User: My target is a dinitrogenase iron-molybdenum cofactor biosynthesis domain-containing protein from Campylobacterota: MKLAFTTVDPAWESMMEARFGRTYYVLIFDEQSGQITIHDNREIVNQEHGAGPKMAKLMADLGVDVIITGNGPGENARAVLAQMNTVIYVGAGEMSVAEAYKAYQEGALEKF

My starting binder is a nanobody: EVQLVESGGGVVQPGGSLRLSCAASGFTISTSGMYWYRQAAGIERELIASINIRGRTNYADSVKGRFTISRDNSENTMYLQMNSLRAEDTGLYYCVKLSIRRIGPNTGTLTSHWGQGTLVTVSS

Modelled complex:
């Protein structure tokens, strides 16, 4: 499984970002390999319009199976994500990435 | 080139205070998450405090309420105010900046820049 986390800083210990389309980094964790890659999303965050749909397209291009985030994607972002088989979990906006992953493994996060 | 220089360590009695400084060069401190780690003898390095790009702080439970991380963007410097120091706080304190080693457009792996550390000794 490839999991995407919406984060403020690019570390496993960093705090999650509450807003799907306004996140500075996307941390990608590949459960099979244990590898972590970072996507620098700061250009999207600074845009006045279209941040949500562009984030959703990024997630699609990265080929992630699971998205873990604070708030769910907005309507326009959801339209892009509807073309994917990606599961979205929400409610992690006050957690670190490490805490959110543990909550995901324990089934404690809500599906969007 | 990214450089981080810690200062302000020293010997202090239990209950005392110290303020550590981390002078940064080669990048603008406000554009990066910044971290304080410490290492006691025989123990792995421990993340004790962080301040993210948005200015939100986070602390290890062992230091919550006693330590305060902050930054002064005009001096490109991060600080760690340490109050109510205990013997357990003795160790080498490192300033750390995380960076991304690029492997593609806007994509990379995590890397880090570490200072040389400043020694804090809490003893009576």
């Amino acid at each position: 499984m490839k999991l995407a986390f919406t984060t403020v800083d690019p570390a496993w210990e960093s705090m999650m970002e509450a807003r799907f389309g306004r996140t500075y980094y996307v941390l990608i964790f590949d459960e099979q390999s244990g590898q972590i890659t970072i996507h620098d999303n700061r250009e999207i965050v600074n845009q006045e319009h279209g941040a949500g749909p562009k984030m959703a397209k990024l997630m699609a291009d990265l080929g992630v199976d699971v998205i873990i985030t604070g708030n769910g994607p907005g309507e326009n972002a959801r339209a892009v994500l509807a073309q994917m088989n990606t599961v979205i979990y929400v409610g992690a906006g006050e957690m670190s990435v490490a805490e959110a992953y543990k909550a995901y493994q324990e089934g404690a996060l809500e599906k969007f | 080139e990214v450089q981080l220089v810690e200062s302000g360590g020293g010997v202090v009695q239990p209950g005392g205070s110290l303020r550590l400084s981390c002078a940064a060069s080669g990048f603008t401190i406000s554009t990066s998450g910044m971290y304080w780690y410490r290492q006691a003898a025989g123990i792995e390095r421990e993340l004790i405090a962080s301040i993210n790009i948005r200015g939100r702080t986070n602390y290890a439970d062992s230091v919550k309420g006693r330590f305060t991380i902050s930054r002064d963007n005009s001096e490109n410097t991060m600080y760690l105010q340490m109050n109510s120091l205990r013997a357990e706080d003795t160790g080498l304190y490192y300033c750390v900046k995380l960076s991304i080693r690029r492997i593609g457009p806007n994509t990379g792996t995590l890397t880090s820049h570490w200072g040389q550390g400043t020694l804090v000794t809490v003893s009576s």

Where do they meet?

Expert: All structures and binding outcomes here are computed, not measured. Numbering runs sequentially along each chain. The binder's CDR3 loop pairs its backbone with the target strand from Ile38 to Asp40, and CDR1 reaches target Asp9. CDR2 covers target Val8 and Tyr24 and forms salt bridges to target Glu17 and Glu94. The starting binder is the incumbent until a variant beats it.

User: Binder Gly33 grazes target Asp9, and binder Asn52 rests on target Val8. Should I worry that p.Gly33Asn with p.Asn52Arg might wreck binding?

Expert: Yes, binding is predicted to worsen, and no reliable pose emerges. Both replacements are larger and may crowd this target loop.

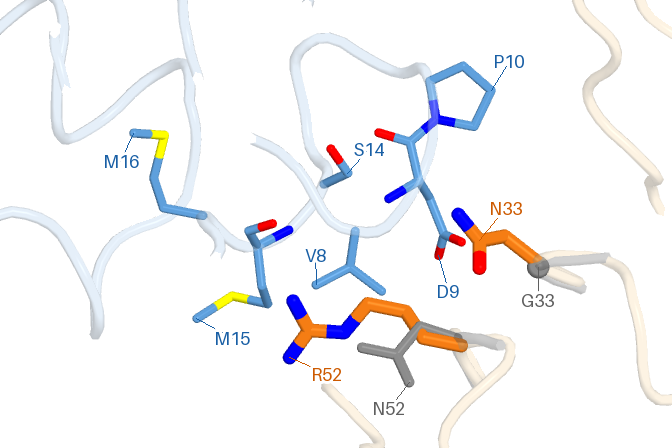
Changes p.Gly33Asn and p.Asn52Arg overlaid on the earlier pose, with old side chains gray, new ones orange and target residues, including Val8 and Asp9, blue. Throughout, dashed lines are the polar contacts of just the one model drawn; the description keeps to bonds found in a majority of the models.

User: Binder Leu98 contacts target Ala11, and binder Gly108 shares a backbone hydrogen bond with target Ile38. What is expected of p.Leu98Thr with p.Gly108Ile?

Expert: Probably diminished binding. The pose is uncertain, but a branched side chain in place of glycine may obstruct the backbone pairing.

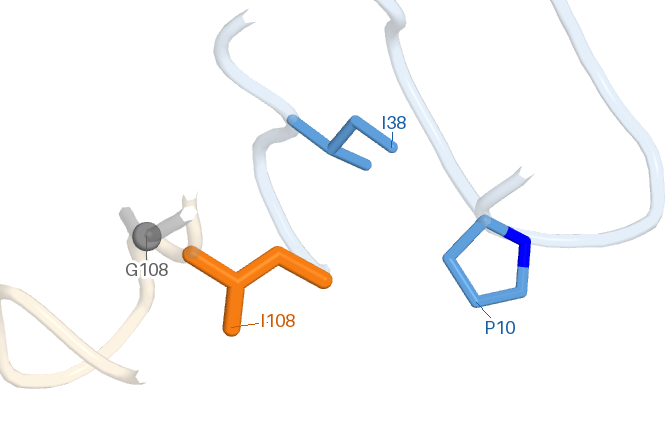
Change p.Gly108Ile beside target Pro10 and Ile38.

User: Binder Asn106 hydrogen-bonds through its backbone to target His39 and Asp40, next to binder Gly108's bond. Would p.Asn106Gln with p.Gly108Leu bind less well than the incumbent?

Expert: Yes, less well, by prediction. The new contacts are unresolved, though both changes could disturb the same paired stretch.

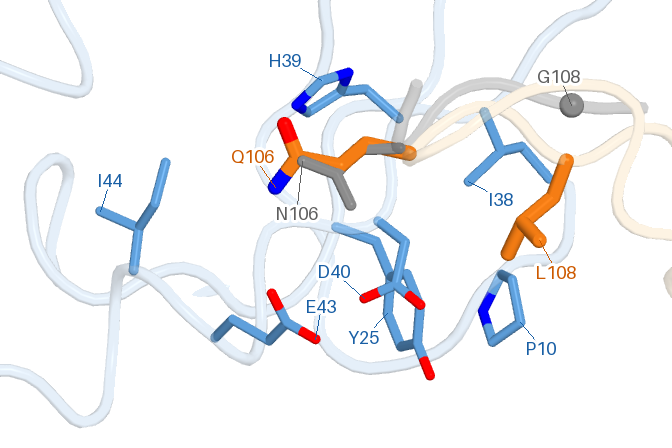
Changes p.Asn106Gln and p.Gly108Leu near target Ile38, His39 and Asp40.

User: Binder Ile103 and Thr109 only brush target Thr37 and Ile36, respectively. Will p.Ile103Thr with p.Thr109Tyr engage the target more strongly?

Expert: No, about as strongly in the model, so the incumbent stays. Binder Tyr109 lies against target Thr37, binder Thr103 makes no lasting contact, and binder Arg102 nears target Arg42. Charge repulsion may offset the added packing.

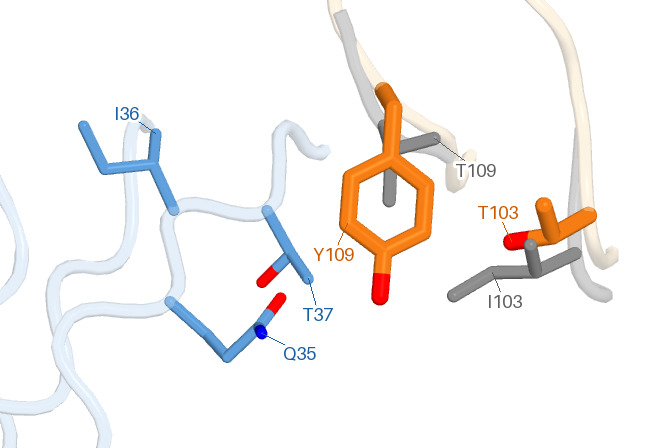
Changes p.Ile103Thr and p.Thr109Tyr with target Gln35, Ile36 and Thr37.

User: Binder Tyr35 hydrogen-bonds to target Asp9, which binder Gly33 skims. Up, down or flat: how does p.Gly33Ser with p.Tyr35Leu affect binding?

Expert: Down, as computed, with no dependable pose. Leucine lacks tyrosine's hydroxyl and cannot make that bond, though the serine may also contribute.

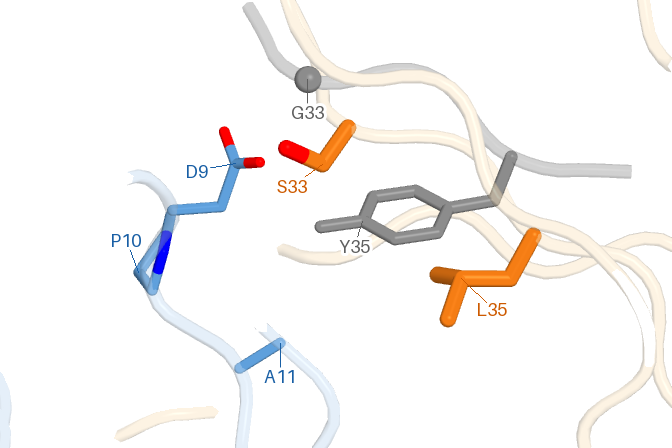
Changes p.Gly33Ser and p.Tyr35Leu near target Asp9, Pro10 and Ala11.

User: Binder Ile103 grazes target Thr37, and binder Asn106 holds target His39 and Asp40. Rank p.Ile103Val with p.Asn106Gly against the incumbent.

Expert: The incumbent is predicted to bind more strongly. The variant cannot be placed reliably; glycine might make the loop too flexible.

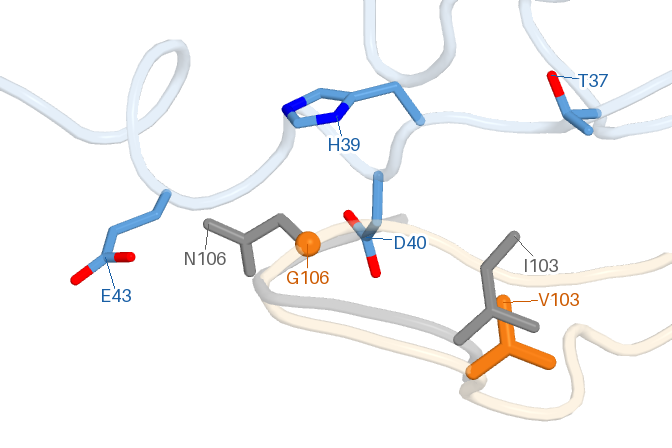
Changes p.Ile103Val and p.Asn106Gly beside target Thr37, His39 and Asp40.

User: Binder Arg54 touches target Val8 and Tyr24, salt-bridges to target Glu17 and bonds to target Arg22's backbone. Binder Asn106 sits on target His39. Should I fear for binding with p.Arg54Met and p.Asn106Leu?

Expert: Yes, it is predicted to weaken. No trustworthy pose results, but uncharged methionine cannot keep the salt bridge, a plausible part of the cost.

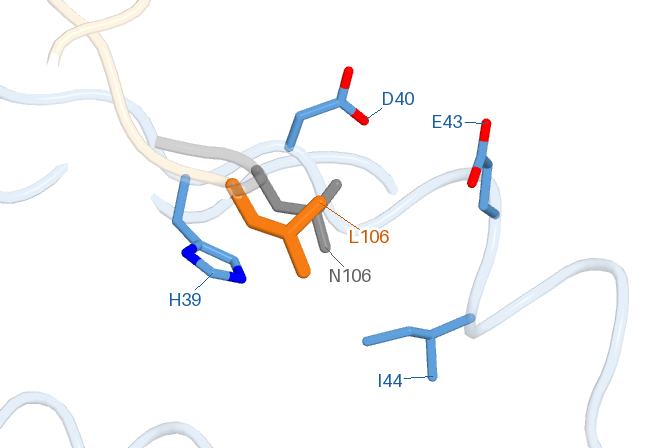
Change p.Asn106Leu near target His39, Asp40, Glu43 and Ile44.

User: Binder Asn58 scarcely reaches target Met15, and binder Ser99 has no stable contact. What is the expected outcome of p.Asn58Arg with p.Ser99Gly?

Expert: Probably improved binding, making this the incumbent. Binder Arg58 lies against target Met15 and salt-bridges to target Glu99, while binder Gly99 brushes target Pro10. Binder Gly33 and Tyr37 gain hydrogen bonds to target Asp9 and Glu13, respectively, and binder Leu110 reaches target Ile36. Arginine's long stem and charged tip seem suited to a methionine beside an acid, though the glycine may also help the binder settle.

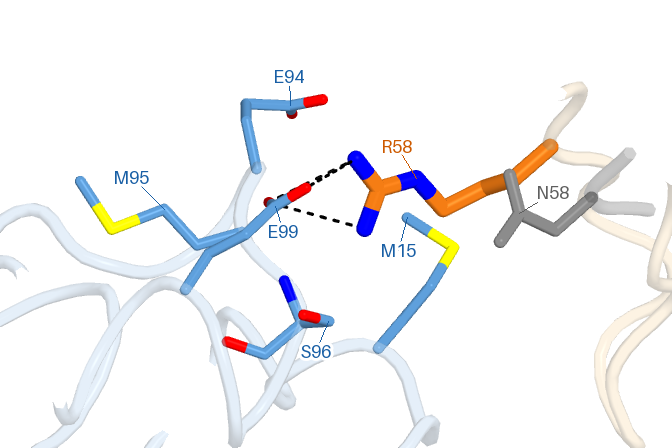
Change p.Asn58Arg with target Met15, Glu94 and Glu99.

User: Binder Leu98 still meets target Ala11, and binder Gly108 pairs with target Ile38. Would p.Leu98Ile with p.Gly108Ile bind less well than the new incumbent?

Expert: Yes, far less well by prediction, and without a clear pose. Bulk at binder position 108 is again a suspect.

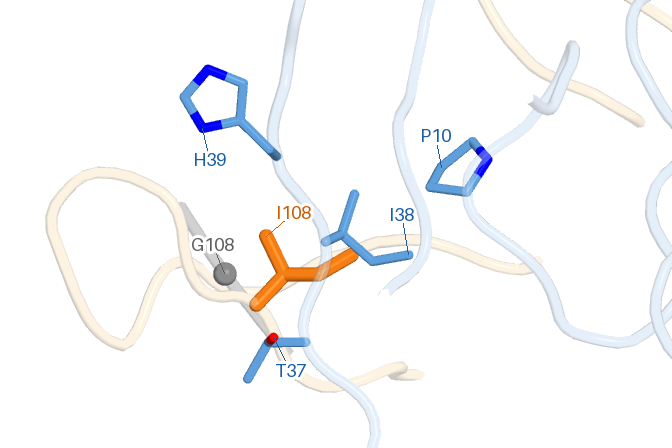
Change p.Gly108Ile overlaid on the earlier pose, near target Pro10 and Ile38.

User: The backbones of binder Gly33 and Asn106 bond to target Asp9 and Asp40, respectively. Will p.Gly33Ala with p.Asn106Gly grip more strongly?

Expert: No, much less strongly in the model. The pose is unresolved, but even a methyl group might crowd target Asp9, while glycine could loosen CDR3.

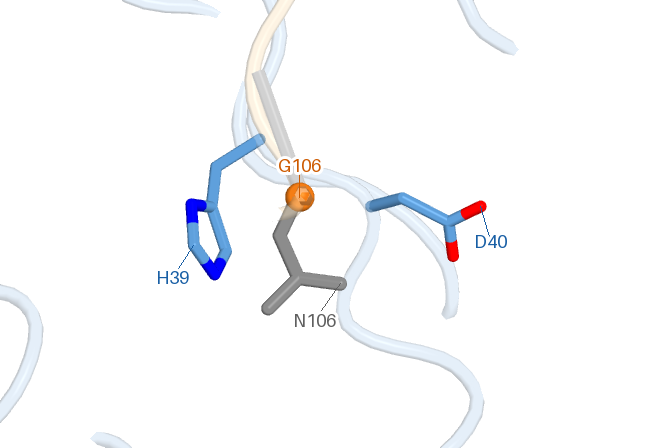
Change p.Asn106Gly beside target His39 and Asp40.

User: Binder Gly99 skims target Pro10, and binder Gly108 bonds to target Ile38. Up, down or flat for p.Gly99Leu with p.Gly108Ile?

Expert: Sharply down, as predicted, with no credible placement. Two bulky side chains may prevent the close approach that glycines allow.

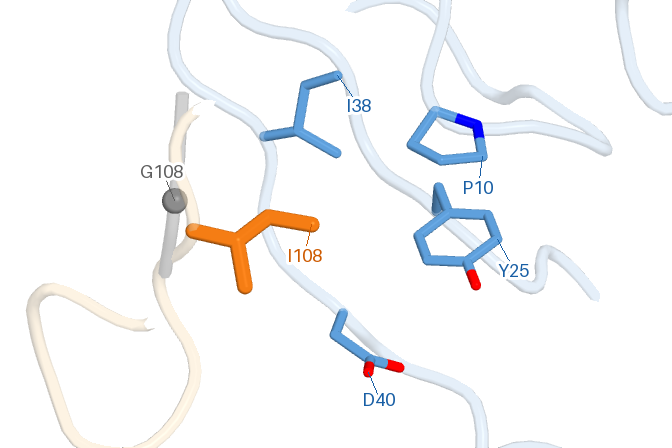
Change p.Gly108Ile among target Pro10, Tyr25, Ile38 and Asp40.

User: Binder Arg58 engages target Met15 and Glu99, and binder Asn106 meets target His39 and Asp40. Which binds more strongly, p.Arg58Asn with p.Asn106Gly or the incumbent?

Expert: The incumbent, by prediction. Binder Gly106 keeps the backbone bond to target Asp40, but binder Asn58 has no salt bridge and hardly reaches target Met15, which may explain the drop. Elsewhere, binder Tyr35 regains target Asp9, contacts with target Glu13 and Ile36 are lost, and binder Arg54 nears the like-charged target Arg19.

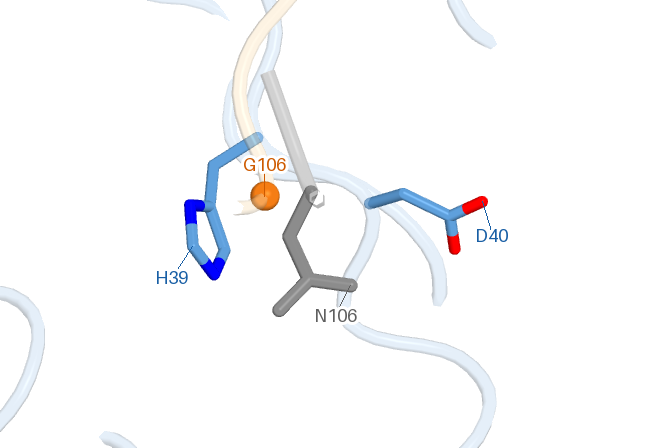
Change p.Asn106Gly with target His39 and Asp40.

User: Binder Asn52 rests on target Val8, and binder Leu110 on target Pro10, Ile36 and Ile38. Should I worry about p.Asn52Tyr with p.Leu110Trp?

Expert: Yes, binding is predicted to worsen greatly. The pose is uncertain, but the aromatic rings may be too large for these sites.

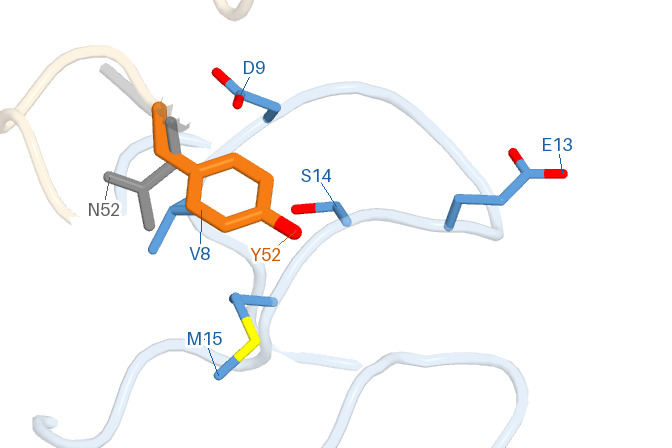
Change p.Asn52Tyr near target Val8, Asp9 and Met15.

User: Binder Asn52 touches target Val8, whereas binder Arg102 has no steady partner. What should I expect from p.Asn52Leu with p.Arg102Lys?

Expert: Probably much diminished binding. No reliable pose is computed, so contacts cannot explain why such modest changes cost so much.

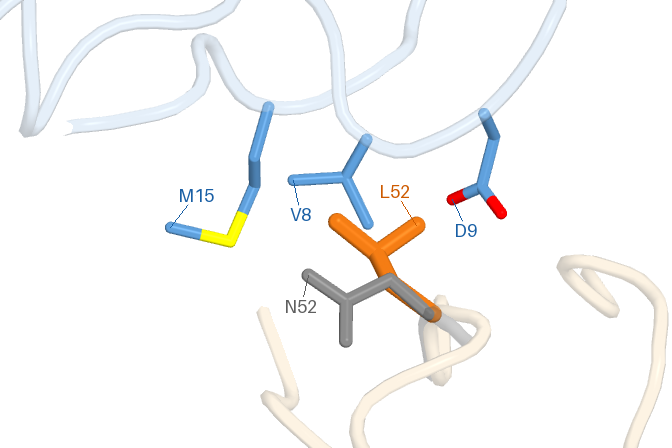
Change p.Asn52Leu overlaid on the earlier pose, beside target Val8, Asp9 and Met15.

User: Binder Leu98 sits against target Ala11, and binder Ile103 now lacks a stable contact. Would p.Leu98Tyr with p.Ile103Thr bind less well than the incumbent?

Expert: No, it is predicted to bind far better and becomes the incumbent. Binder Tyr98 still meets target Ala11, and binder Thr103 stays free. Binder Tyr35 bonds to target Asp9 and binder Arg56 settles against target Met15, while binder Tyr37 loses its bond to target Glu13. The ring may seat neighboring residues better, but neither change is tested alone.

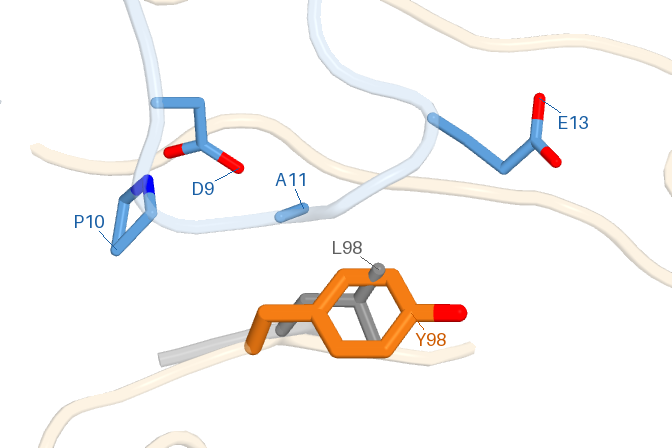
Change p.Leu98Tyr with target Asp9, Pro10, Ala11 and Glu13.

User: Binder Asn106 pairs with target Asp40, and binder Thr107 touches and hydrogen-bonds to target His39. Will p.Asn106Glu with p.Thr107Ala engage more strongly?

Expert: No, far less strongly, as modelled. Neither new residue keeps a steady contact. Alanine lacks threonine's hydroxyl, and glutamate may be repelled by target Asp40.

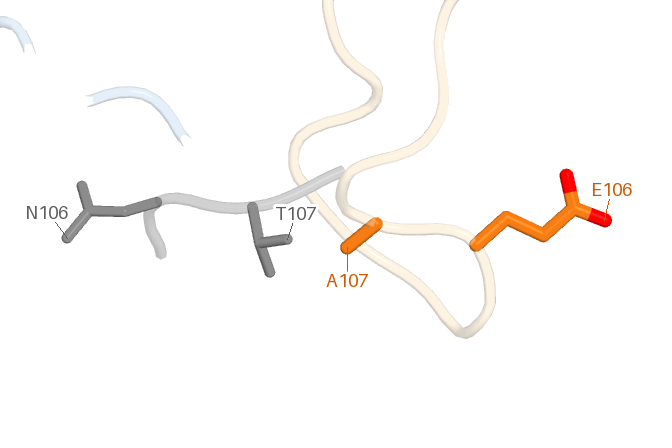
Changes p.Asn106Glu and p.Thr107Ala, with the old binder overlaid on the new pose.

User: Binder Arg58 now bonds to target Glu94's backbone besides meeting target Met15 and Glu99, and binder Asn106 holds target Asp40. Up, down or flat for p.Arg58Asn with p.Asn106Gly on this incumbent?

Expert: Down, by prediction. Binder Gly106 bonds to target His39 and Asp40. Binder Asn58 keeps target Met15 but loses both glutamates, and binder Arg56 leaves target Met15. Those losses seem to outweigh any relief from binder Arg102 moving away from target Arg42.

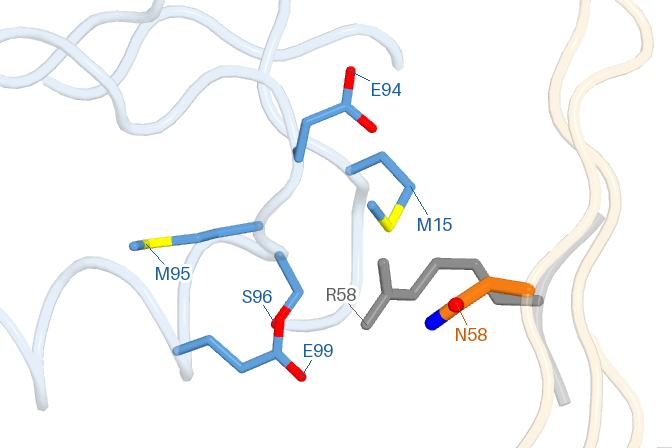
Change p.Arg58Asn near target Met15, Glu94 and Glu99.

User: Which design is best overall?

Expert: The one carrying p.Asn58Arg, p.Leu98Tyr, p.Ser99Gly and p.Ile103Thr, which has a confidently modelled interface and is predicted to bind far better than the start: EVQLVESGGGVVQPGGSLRLSCAASGFTISTSGMYWYRQAAGIERELIASINIRGRTRYADSVKGRFTISRDNSENTMYLQMNSLRAEDTGLYYCVKYGIRRTGPNTGTLTSHWGQGTLVTVSS

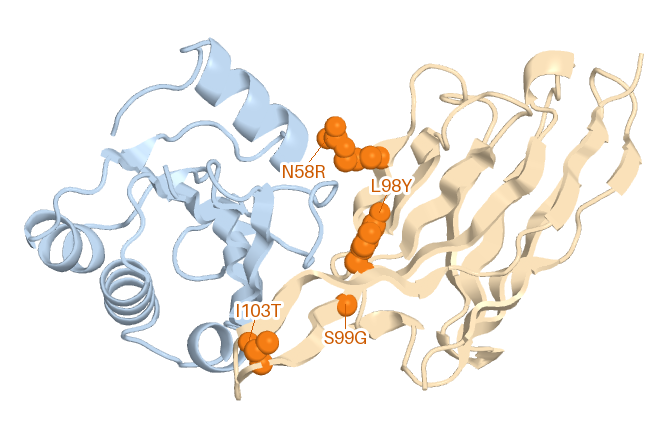
The final complex, with the target pale blue, the binder pale orange and the changed side chains as orange spheres.

User: What does this target want from a binder?

Expert: The predictions favor positive charge facing its acids: binder Arg54, Arg56, Arg58 and Arg102 pair with target Glu17, Glu94, Glu99 and Asp40, respectively. They also favor hydrophobic cover, with binder Ile53 on target Val8 and Tyr24, and binder Ile100 and Leu110 around target Pro10. The gains come in pairs, binder Arg58 with Gly99 and Tyr98 with Thr103, so credit is shared.

Along the target strand from Ile38 to Asp40, they favor binder Asn106, Thr107 and Gly108, which supply backbone pairing and a small polar side chain. At target Asp9, they favor tiny binder Gly33 and hydrogen-bonding Tyr35.

They disfavor adding side chains at binder positions 33 and 108, putting bulky or greasy residues at 52, replacing Asn106, and removing the charge at 54 or 58, although each warning rests on paired changes.